Substitutions in a nanobody against the thioesterase PaaI, worked through in order

The target is PaaI, an acyl-coenzyme A thioesterase from Gammaproteobacteria; the chain used here may be one domain of it. The binder is a 115-residue nanobody, numbered sequentially along the chain shown, not by an antibody scheme. Both structures and outcomes here were computed, not measured, so whether any of these designs really binds is unknown.

Target sequence: MSTNAWDNARLMYARDNCAKQMGIEVIEMGDGFAMLTMTITDAMLNGHQTCHGGQLFTLADTAFAYACNSQGLAAVASGCSIEFLRPGKAGDRLKAVARVRQQGRQTGVYDIEIINQDEKTLALFRGRAHRIGTTLSGEKL

Starting nanobody sequence: EVQLVESGGGLVQAGESLRLSCAASGSISSAIFAGWYRQPPGKQREGVAAILRDGSTFYAESVKGRFAISKANAKNTVYLQMNSLRPEDTAVYYCKVIKKIDDYWGQGTQVTVSS

Computed backbone of the complex, before any changes:
């Protein structure tokens, strides 16, 4: 695992108010790889008393962001899809596992899987990332 | 609950190879993550290699091309093949497995590479 990947994650997390508010934590980093955790809270439930799909989307999108920025080249999402496979329940302890599938010079494709404490998949997410031509600190390349 | 025991460490000369083993007390076929970490003398623990449930592998830049992680589900064992060892690879090597979202760590095995 790259020490630079963790440094980049720390740089991003310091300013990631959304992740902090949701209780999202980064637990593993590597080049094109990130694993994050989140516990589903009551505040995240929809009217059916299951985790709102938007919360699962945000967790997956966050894991995607850490993975595609892991090498220090600033990247943004240019497209994604998500499939919701199982409902999340309050108290579920989730892991989001993000990994690169293909990385070109500017465009990368990443897969993200969200699993619960019983190793059941709640969602599958595929994201397309576009490198914008700067480092994470904003330096032009 | 999973217990992990690393083995295969030792003292070797630069350029030689070692194979580390991480024996798990239970099945690791469903583990979402298995990985190796190392802590060089006086430095922070750092990630070395990882293998995901689907077989995808990841490596630290300093070890790419020299180290290979693998998993033998029938033996409940994770391996780290370390080729072309260098003095800077000297560290305590730790195994980590994530199963049912719980993290499990081994106690570590010492690898010392002399010039």
């Amino acid at each position: 695992m790259s020490t630079n990947a963790w440094d980049n994650a720390r740089l991003m997390y310091a300013r990631d108010n959304c992740a902090k508010q949701m209780g999202i934590e980064v637990i593993e980093m590597g080049d094109g790889f990130a694993m994050l955790t989140m516990t589903i809270t009551d505040a995240m439930l929809n009217g059916h008393q299951t985790c709102h799909g938007g919360q699962l989307f945000t967790l997956a999108d966050t894991a995607f962001a850490y993975a595609c920025n892991s090498q220090g080249l600033a990247a943004v999402a240019s497209g994604c899809s998500i499939e919701f496979l199982r409902p999340g329940k309050a108290g579920d302890r989730l892991k989001a596992v993000a990994r690169v599938r293909q990385q070109g010079r500017q465009t990368g494709v990443y897969d993200i899987e969200i699993i619960n404490q019983d190793e059941k998949t709640l969602a599958l997410f595929r994201g397309r990332a576009h490198r914008i031509g700067t480092t994470l600190s904003g330096e032009k390349l | 609950e999973v217990q992990l025991v690393e083995s295969g460490g030792g003292l070797v000369q630069a350029g030689e190879s070692l194979r580390l083993s991480c024996a798990a007390s239970g099945s690791i076929s469903s583990a979402i993550f298995a990985g190796w970490y190392r802590q060089p003398p006086g430095k922070q623990r750092e990630g070395v290699a990882a293998i995901l449930r689907d077989g995808s592998t990841f490596y630290a830049e300093s070890v790419k091309g020299r180290f290979a992680i693998s998993k033998a589900n029938a033996k409940n064992t994770v391996y780290l093949q370390m080729n072309s060892l260098r003095p800077e690879d000297t560290a305590v090597y730790y195994c980590k497995v994530i199963k049912k979202i719980d993290d499990y760590w081994g106690q570590g095995t010492q690898v010392t590479v002399s010039s």

The site is mostly a strand surface. Greasy target residues (Phe33, Met35, Val97, Ile115) sit among charged ones (Glu28, Arg93, Lys95, Arg99, Arg101, Glu113), with a polar loop at Gln117, Asp118 and Glu119. All three CDRs of the nanobody face it. Each variant below was built on the current lead, which at first was the starting design.

1. The first substitution was aspartate 54 to tyrosine, in CDR2. Asp54 formed salt bridges with target Arg99 and Arg101. Logged as aspartate 54 to tyrosine, predicted affinity for the target: worsened. The starting design stayed the lead. The model gave no confident placement for Tyr54. A likely reason is that tyrosine has no negative charge to offer two arginines.

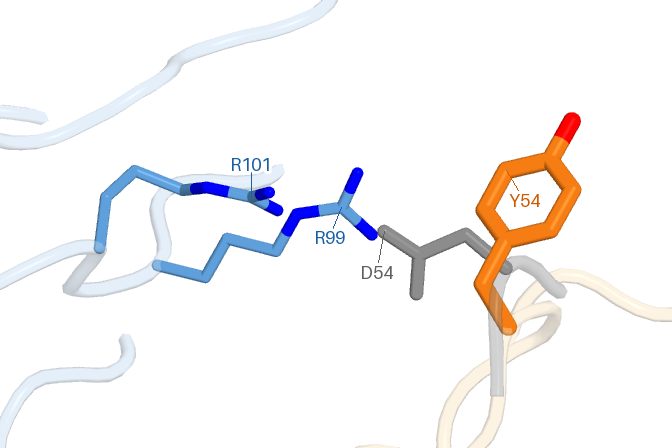
Close-up of aspartate 54 to tyrosine, old side chain gray and new one orange, with target Arg99 and Arg101 in blue. In every panel, a dashed line is a polar contact in that particular model; the discussion ignores those that don't recur across predictions.

2. This variant paired isoleucine 32 to valine (CDR1) with isoleucine 101 to leucine (CDR3). Ile32 packed on target Met35, Lys95 and Ile115; Ile101 packed on Arg93, Lys95 and Gln117, and its backbone hydrogen-bonded to Lys95. Predicted effect of the pair on target engagement: reduced relative to the current lead, which was kept. Neither new side chain was placed with confidence. Valine is smaller than isoleucine and may have filled less space, but the two substitutions can't be separated.

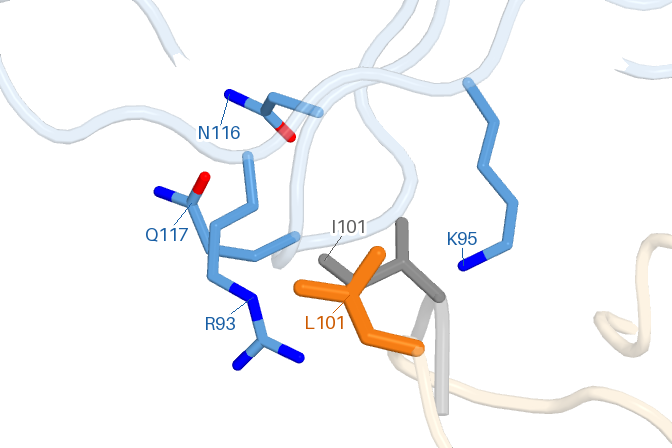
Close-up of isoleucine 101 to leucine, with target Arg93, Lys95, Asn116 and Gln117.

3. Next came leucine 52 to phenylalanine (CDR2) with isoleucine 101 to glutamate (CDR3). Leu52 packed on target Phe33 and Arg99; Ile101 had the contacts described above. The variant's engagement with the target likely intensified, by a large margin, and it became the current lead. Phe52 kept both of the old contacts and added Val97. Glu101 formed a salt bridge with Arg93 and still packed on Gln117, though the backbone bond to Lys95 was gone. Elsewhere, binder Arg53 and Lys64 lost salt bridges. The larger aromatic ring at 52 probably helped, but the pair was only tested together.

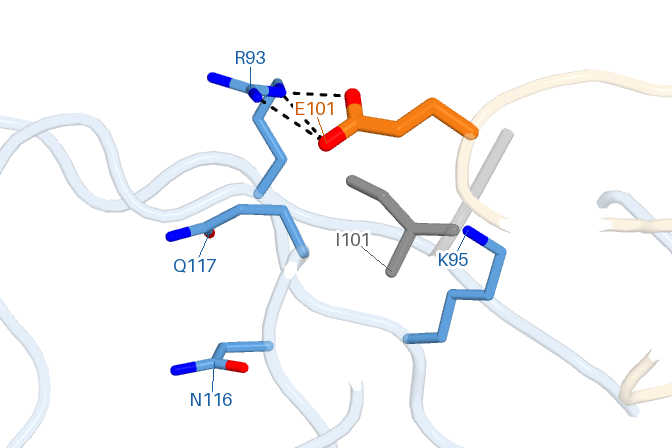
Close-up of isoleucine 101 to glutamate, with target Arg93, Lys95, Asn116 and Gln117.

4. Phenylalanine 58 to leucine came next, at the end of CDR2, where Phe58 packed on target Phe33 and Arg99. Engineered into the current lead, it was predicted to loosen binding to the target, and by a lot. The lead stood. Leu58 had no confident placement. Leucine lacks the flat aromatic face that phenylalanine can lay against a ring or an arginine, which may be the cause.

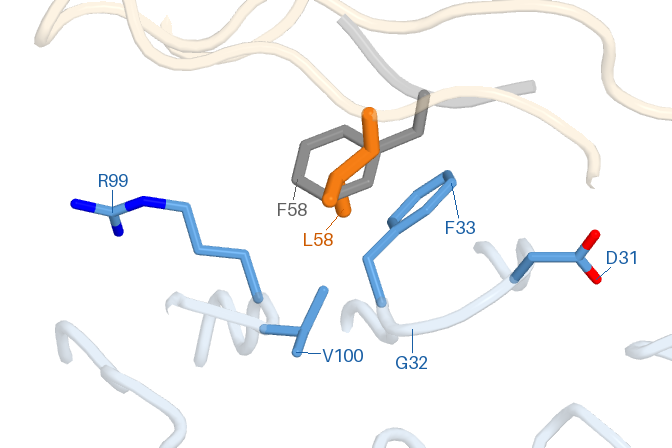
Close-up of phenylalanine 58 to leucine, with target Asp31, Gly32, Phe33, Arg99 and Val100.

5. The same exchange was then made in CDR1: phenylalanine 33 to leucine. The binder's Phe33 packed on target Glu28, Phe33 and Met35. Phenylalanine 33 to leucine on the binder: predicted binding far down versus the current lead, which was retained. Again the model offered no confident position for the new side chain. Loss of the aromatic ring is the simplest inference.

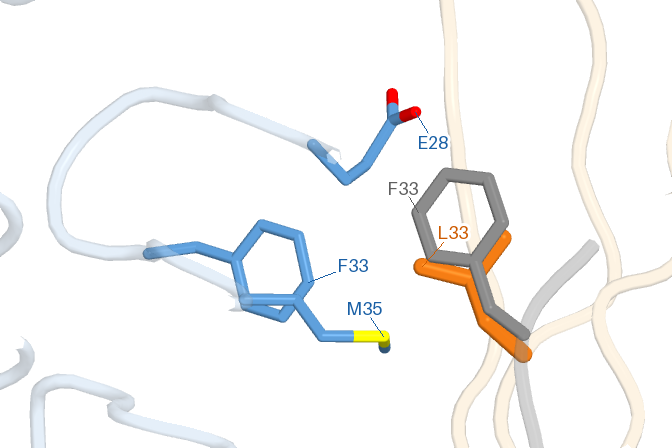
Close-up of phenylalanine 33 to leucine, with target Glu28, Phe33 and Met35.

6. Lysine 100 to threonine was a CDR3 substitution. In the lead, Lys100 held target Lys95 through a backbone hydrogen bond, with no steady side-chain contact. The modeled complex suggested that threonine tightened binding to the target, a plain gain, and this variant became the current lead. The backbone bond remained, while the Thr100 side chain hydrogen-bonded to the backbone of Gln117 and packed on Gln117 and Glu119. A compact polar side chain seems to suit this spot.

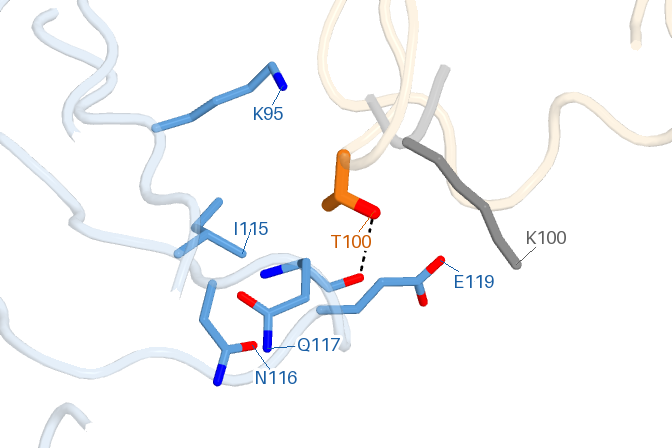
Close-up of lysine 100 to threonine, with target Lys95, Ile115, Asn116, Gln117 and Glu119.

7. Phenylalanine 33 to leucine was tried again, now with Thr100 in place. The old ring still packed on target Glu28, Phe33 and Met35. Logged a second time, predicted affinity for the target: much worsened. The lead didn't change. This time Leu33 was placed, touching Phe33 and Met35 but not Glu28, and binder residues Ala50 and Phe58 each lost a contact. The result fits the earlier inference that an aromatic ring matters here.

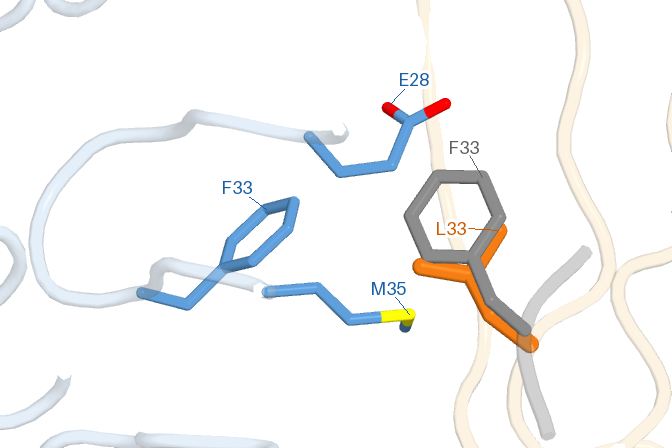
Close-up of phenylalanine 33 to leucine in the later lead, with target Glu28, Phe33 and Met35.

8. Two substitutions came together: arginine 53 to asparagine (CDR2) and isoleucine 98 to valine (CDR3). Arg53 formed a salt bridge with target Glu113; Ile98 packed on Glu28, Met35 and Lys95. Predicted effect on target engagement: strongly reduced relative to the current lead, which was kept. Neither new residue had a confident placement. Asparagine carries no charge to pair with Glu113, and valine is smaller than isoleucine; either loss could have contributed.

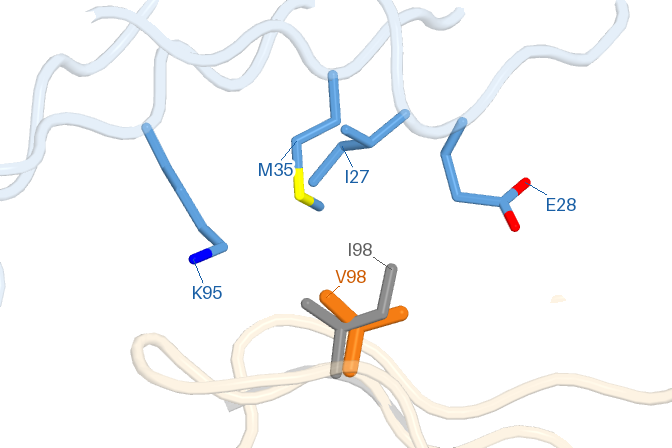
Close-up of isoleucine 98 to valine, the variant laid onto the earlier design's pose, with target Ile27, Glu28, Met35 and Lys95.

9. This variant combined phenylalanine 52 to leucine with glutamate 101 to asparagine. Phe52 packed on target Phe33, Val97 and Arg99, and Glu101 formed a salt bridge with Arg93. The variant's engagement with the target likely faded, and sharply, so the lead stayed. Leu52 kept only Phe33, and Asn101 made just marginal contact with Arg93 and Gln117. The smaller, non-aromatic side chain at 52 probably cost packing, though the share owed to each substitution is unknown.

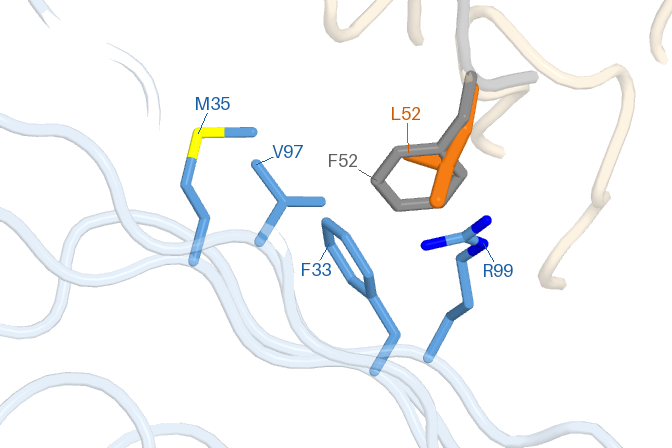
Close-up of phenylalanine 52 to leucine, with target Phe33, Met35, Val97 and Arg99.

10. Threonine 100 to glutamine followed. Thr100 had the Lys95 and Gln117 hydrogen bonds and the packing on Gln117 and Glu119 described above. Engineered into the current lead, glutamine was predicted to loosen binding to the target by a large margin, and the lead was unchanged. Oddly, Gln100 showed more contacts: its side chain hydrogen-bonded to the backbone of Arg93, Ile115 and Asn116, and the backbone bond to Lys95 survived. The contacts don't explain the drop.

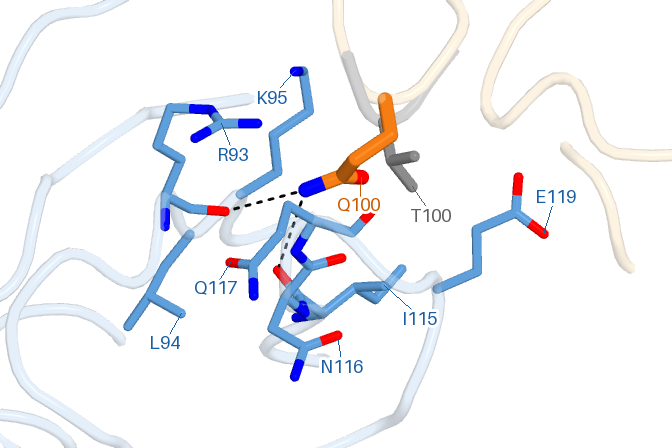
Close-up of threonine 100 to glutamine, with target Arg93, Leu94, Lys95, Ile115, Asn116, Gln117 and Glu119.

11. Here phenylalanine 52 to glycine was joined to aspartate 54 to tyrosine. Phe52 packed on target Phe33, Val97 and Arg99; Asp54 bridged Arg99 and Arg101. The pair on the binder: predicted binding far down versus the current lead, which remained. Neither position was modeled with confidence. Glycine has no side chain to pack and tyrosine no charge to pair, so both changes plausibly hurt.

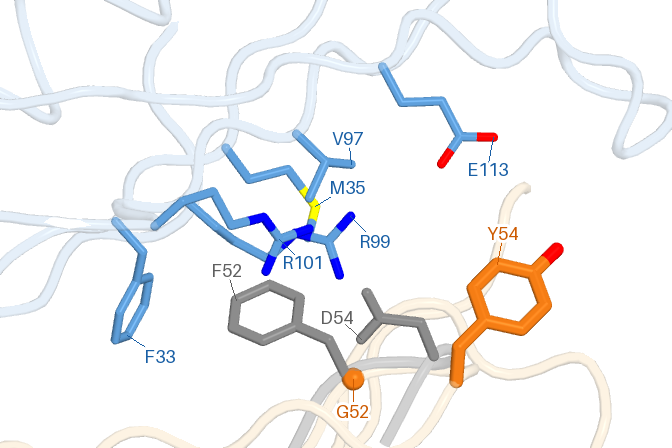
Close-up of aspartate 54 to tyrosine and phenylalanine 52 to glycine, laid onto the earlier design's pose, with target Phe33, Met35, Val97, Arg99, Arg101 and Glu113.

12. Isoleucine 32 to leucine returned to CDR1. Ile32 now packed on target Met35, Lys95 and Val97. The modeled complex suggested that leucine tightened binding to the target, a plain improvement, and the variant became the current lead. Leu32 touched Met35, Lys95 and Ile115, while binder Phe52 gained Met35 and binder Ile98 gained Ile27. The two side chains are equally greasy and similar in size, so the difference may lie in their branching.

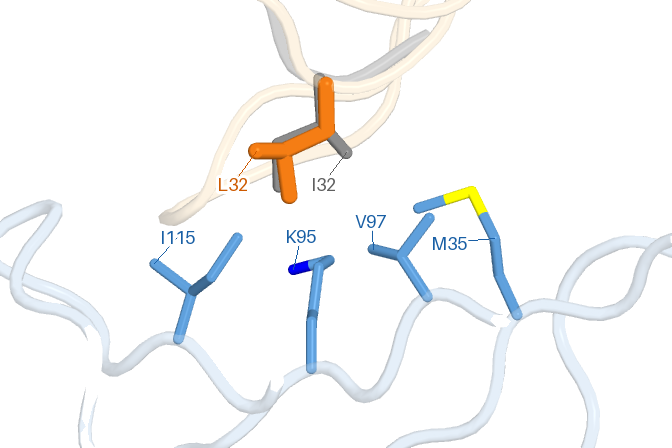
Close-up of isoleucine 32 to leucine, with target Met35, Lys95, Val97 and Ile115.

13. Phenylalanine 52 to valine was combined with glutamate 101 to serine. Phe52 packed on target Phe33, Met35, Val97 and Arg99; Glu101 bridged Arg93 and packed on Gln117, with Asp118's like charge nearby. Logged as a pair, predicted affinity for the target: worsened. The lead held. Val52 kept only Phe33, Ser101 made a backbone hydrogen bond to Arg93, and the binder's Phe33 lost its contacts with target Phe33 and Met35. Valine's smaller bulk probably left the greasy patch less filled, but serine's part is unresolved.

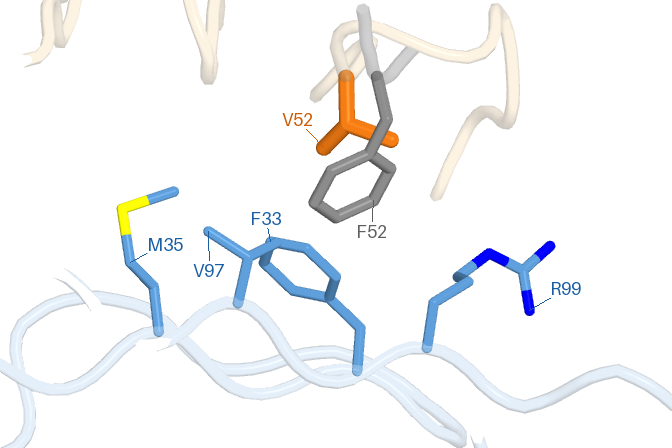
Close-up of phenylalanine 52 to valine, with target Phe33, Met35, Val97 and Arg99.

14. Serine 29 to lysine was also in CDR1, at a residue with no steady contact to the target. Predicted effect on target engagement: comparable to the current lead, which was kept. Lys29 made no steady contact either, which fits the flat result.

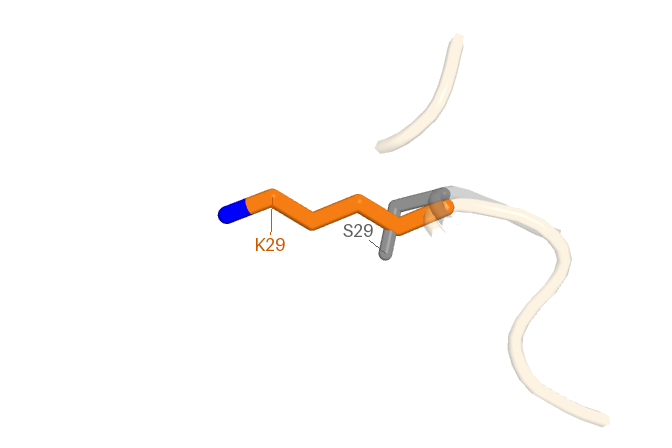
Close-up of serine 29 to lysine, with no target residue close enough to be drawn.

15. Threonine 100 to serine was paired with glutamate 101 to glutamine. Thr100 and Glu101 had the contacts already described. The variant's engagement with the target likely remained steady, and the lead was not replaced. Ser100 reproduced every threonine contact. Gln101 still packed on Gln117 but lost the salt bridge with Arg93. It also shed the negative charge near Asp118, so an attraction and a repulsion may have gone together.

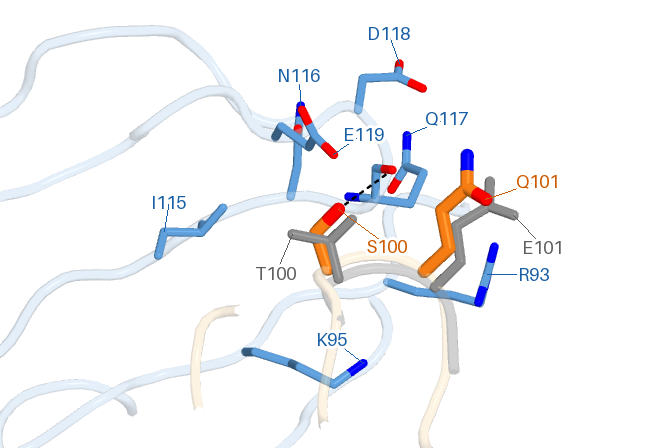
Close-up of threonine 100 to serine and glutamate 101 to glutamine, with target Arg93, Lys95, Ile115, Asn116, Gln117, Asp118 and Glu119.

16. Leucine 32 to alanine tested the CDR1 position again, where Leu32 packed on target Met35, Lys95 and Ile115. Engineered into the current lead, alanine was predicted to loosen binding to the target substantially. The lead stayed. Ala32 had only slight contact with its surroundings, and although binder Arg53 gained hydrogen bonds to Glu119 and Thr121, binder Tyr37, Lys96 and Ile98 each lost a contact. Alanine is probably too small to fill the space.

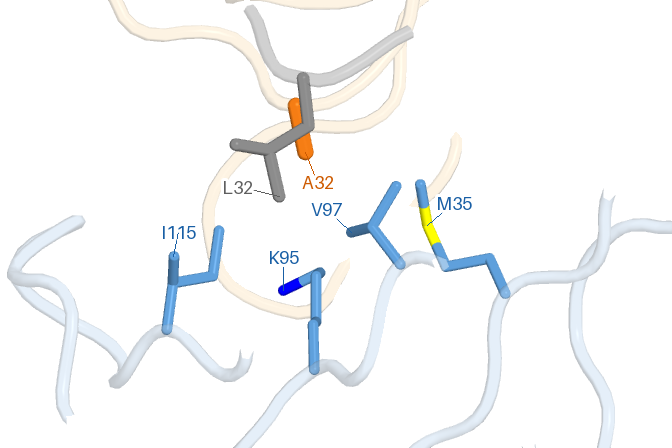
Close-up of leucine 32 to alanine, with target Met35, Lys95, Val97 and Ile115.

17. Phenylalanine 33 to arginine came with glutamate 101 to tryptophan. The binder's Phe33 packed on target Glu28, Phe33 and Met35; Glu101 bridged Arg93 and packed on Gln117. The pair on the binder: predicted binding far down versus the current lead, which was kept. Neither new side chain was confidently placed. A charged arginine is a poor replacement for a ring against Phe33 and Met35, though tryptophan's share can't be isolated.

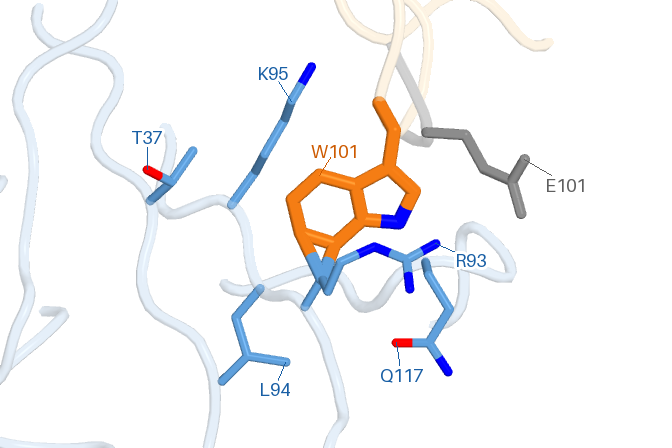
Close-up of glutamate 101 to tryptophan, with target Thr37, Arg93, Leu94, Lys95 and Gln117.

The overall best was therefore the variant with leucine 32, phenylalanine 52, threonine 100 and glutamate 101. It was predicted to be far better than the starting design, with a confidently modeled interface.

Final nanobody sequence: EVQLVESGGGLVQAGESLRLSCAASGSISSALFAGWYRQPPGKQREGVAAIFRDGSTFYAESVKGRFAISKANAKNTVYLQMNSLRPEDTAVYYCKVIKTEDDYWGQGTQVTVSS

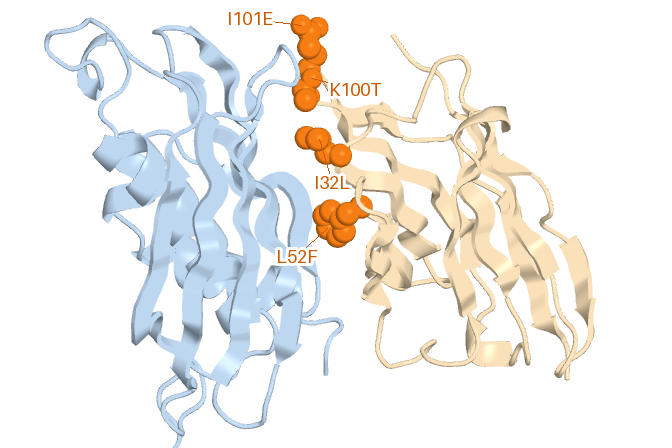
The whole final complex, target pale blue and binder pale orange, with the side chains that differ from the start as orange spheres.

What does this target want from a binder? The predictions favor a greasy, well-filled center with polar and charged contacts around it. On the binder, positions 33 and 58 favor phenylalanine: leucine alone was costly at both. Position 52 also appears to want phenylalanine, since leucine, valine and glycine all fared worse, though always alongside a second substitution. Position 32 favors leucine over isoleucine, and alanine is to be avoided.

Around that center, aspartate 54 should stay, facing target Arg99 and Arg101; tyrosine lost ground there even by itself. Position 100 favors a small hydroxyl side chain. Threonine beat lysine, serine looked equivalent in a paired test, and glutamine did badly despite its added hydrogen bonds, a reminder that counting contacts is not enough. Glutamate 101 can pair with target Arg93, but glutamine seemed tolerated, so the charge may not be essential. Arginine 53 and isoleucine 98 are best left alone, because changing them together was costly and the blame can't be divided. Serine 29 sits away from the target, and changing it is expected to matter little.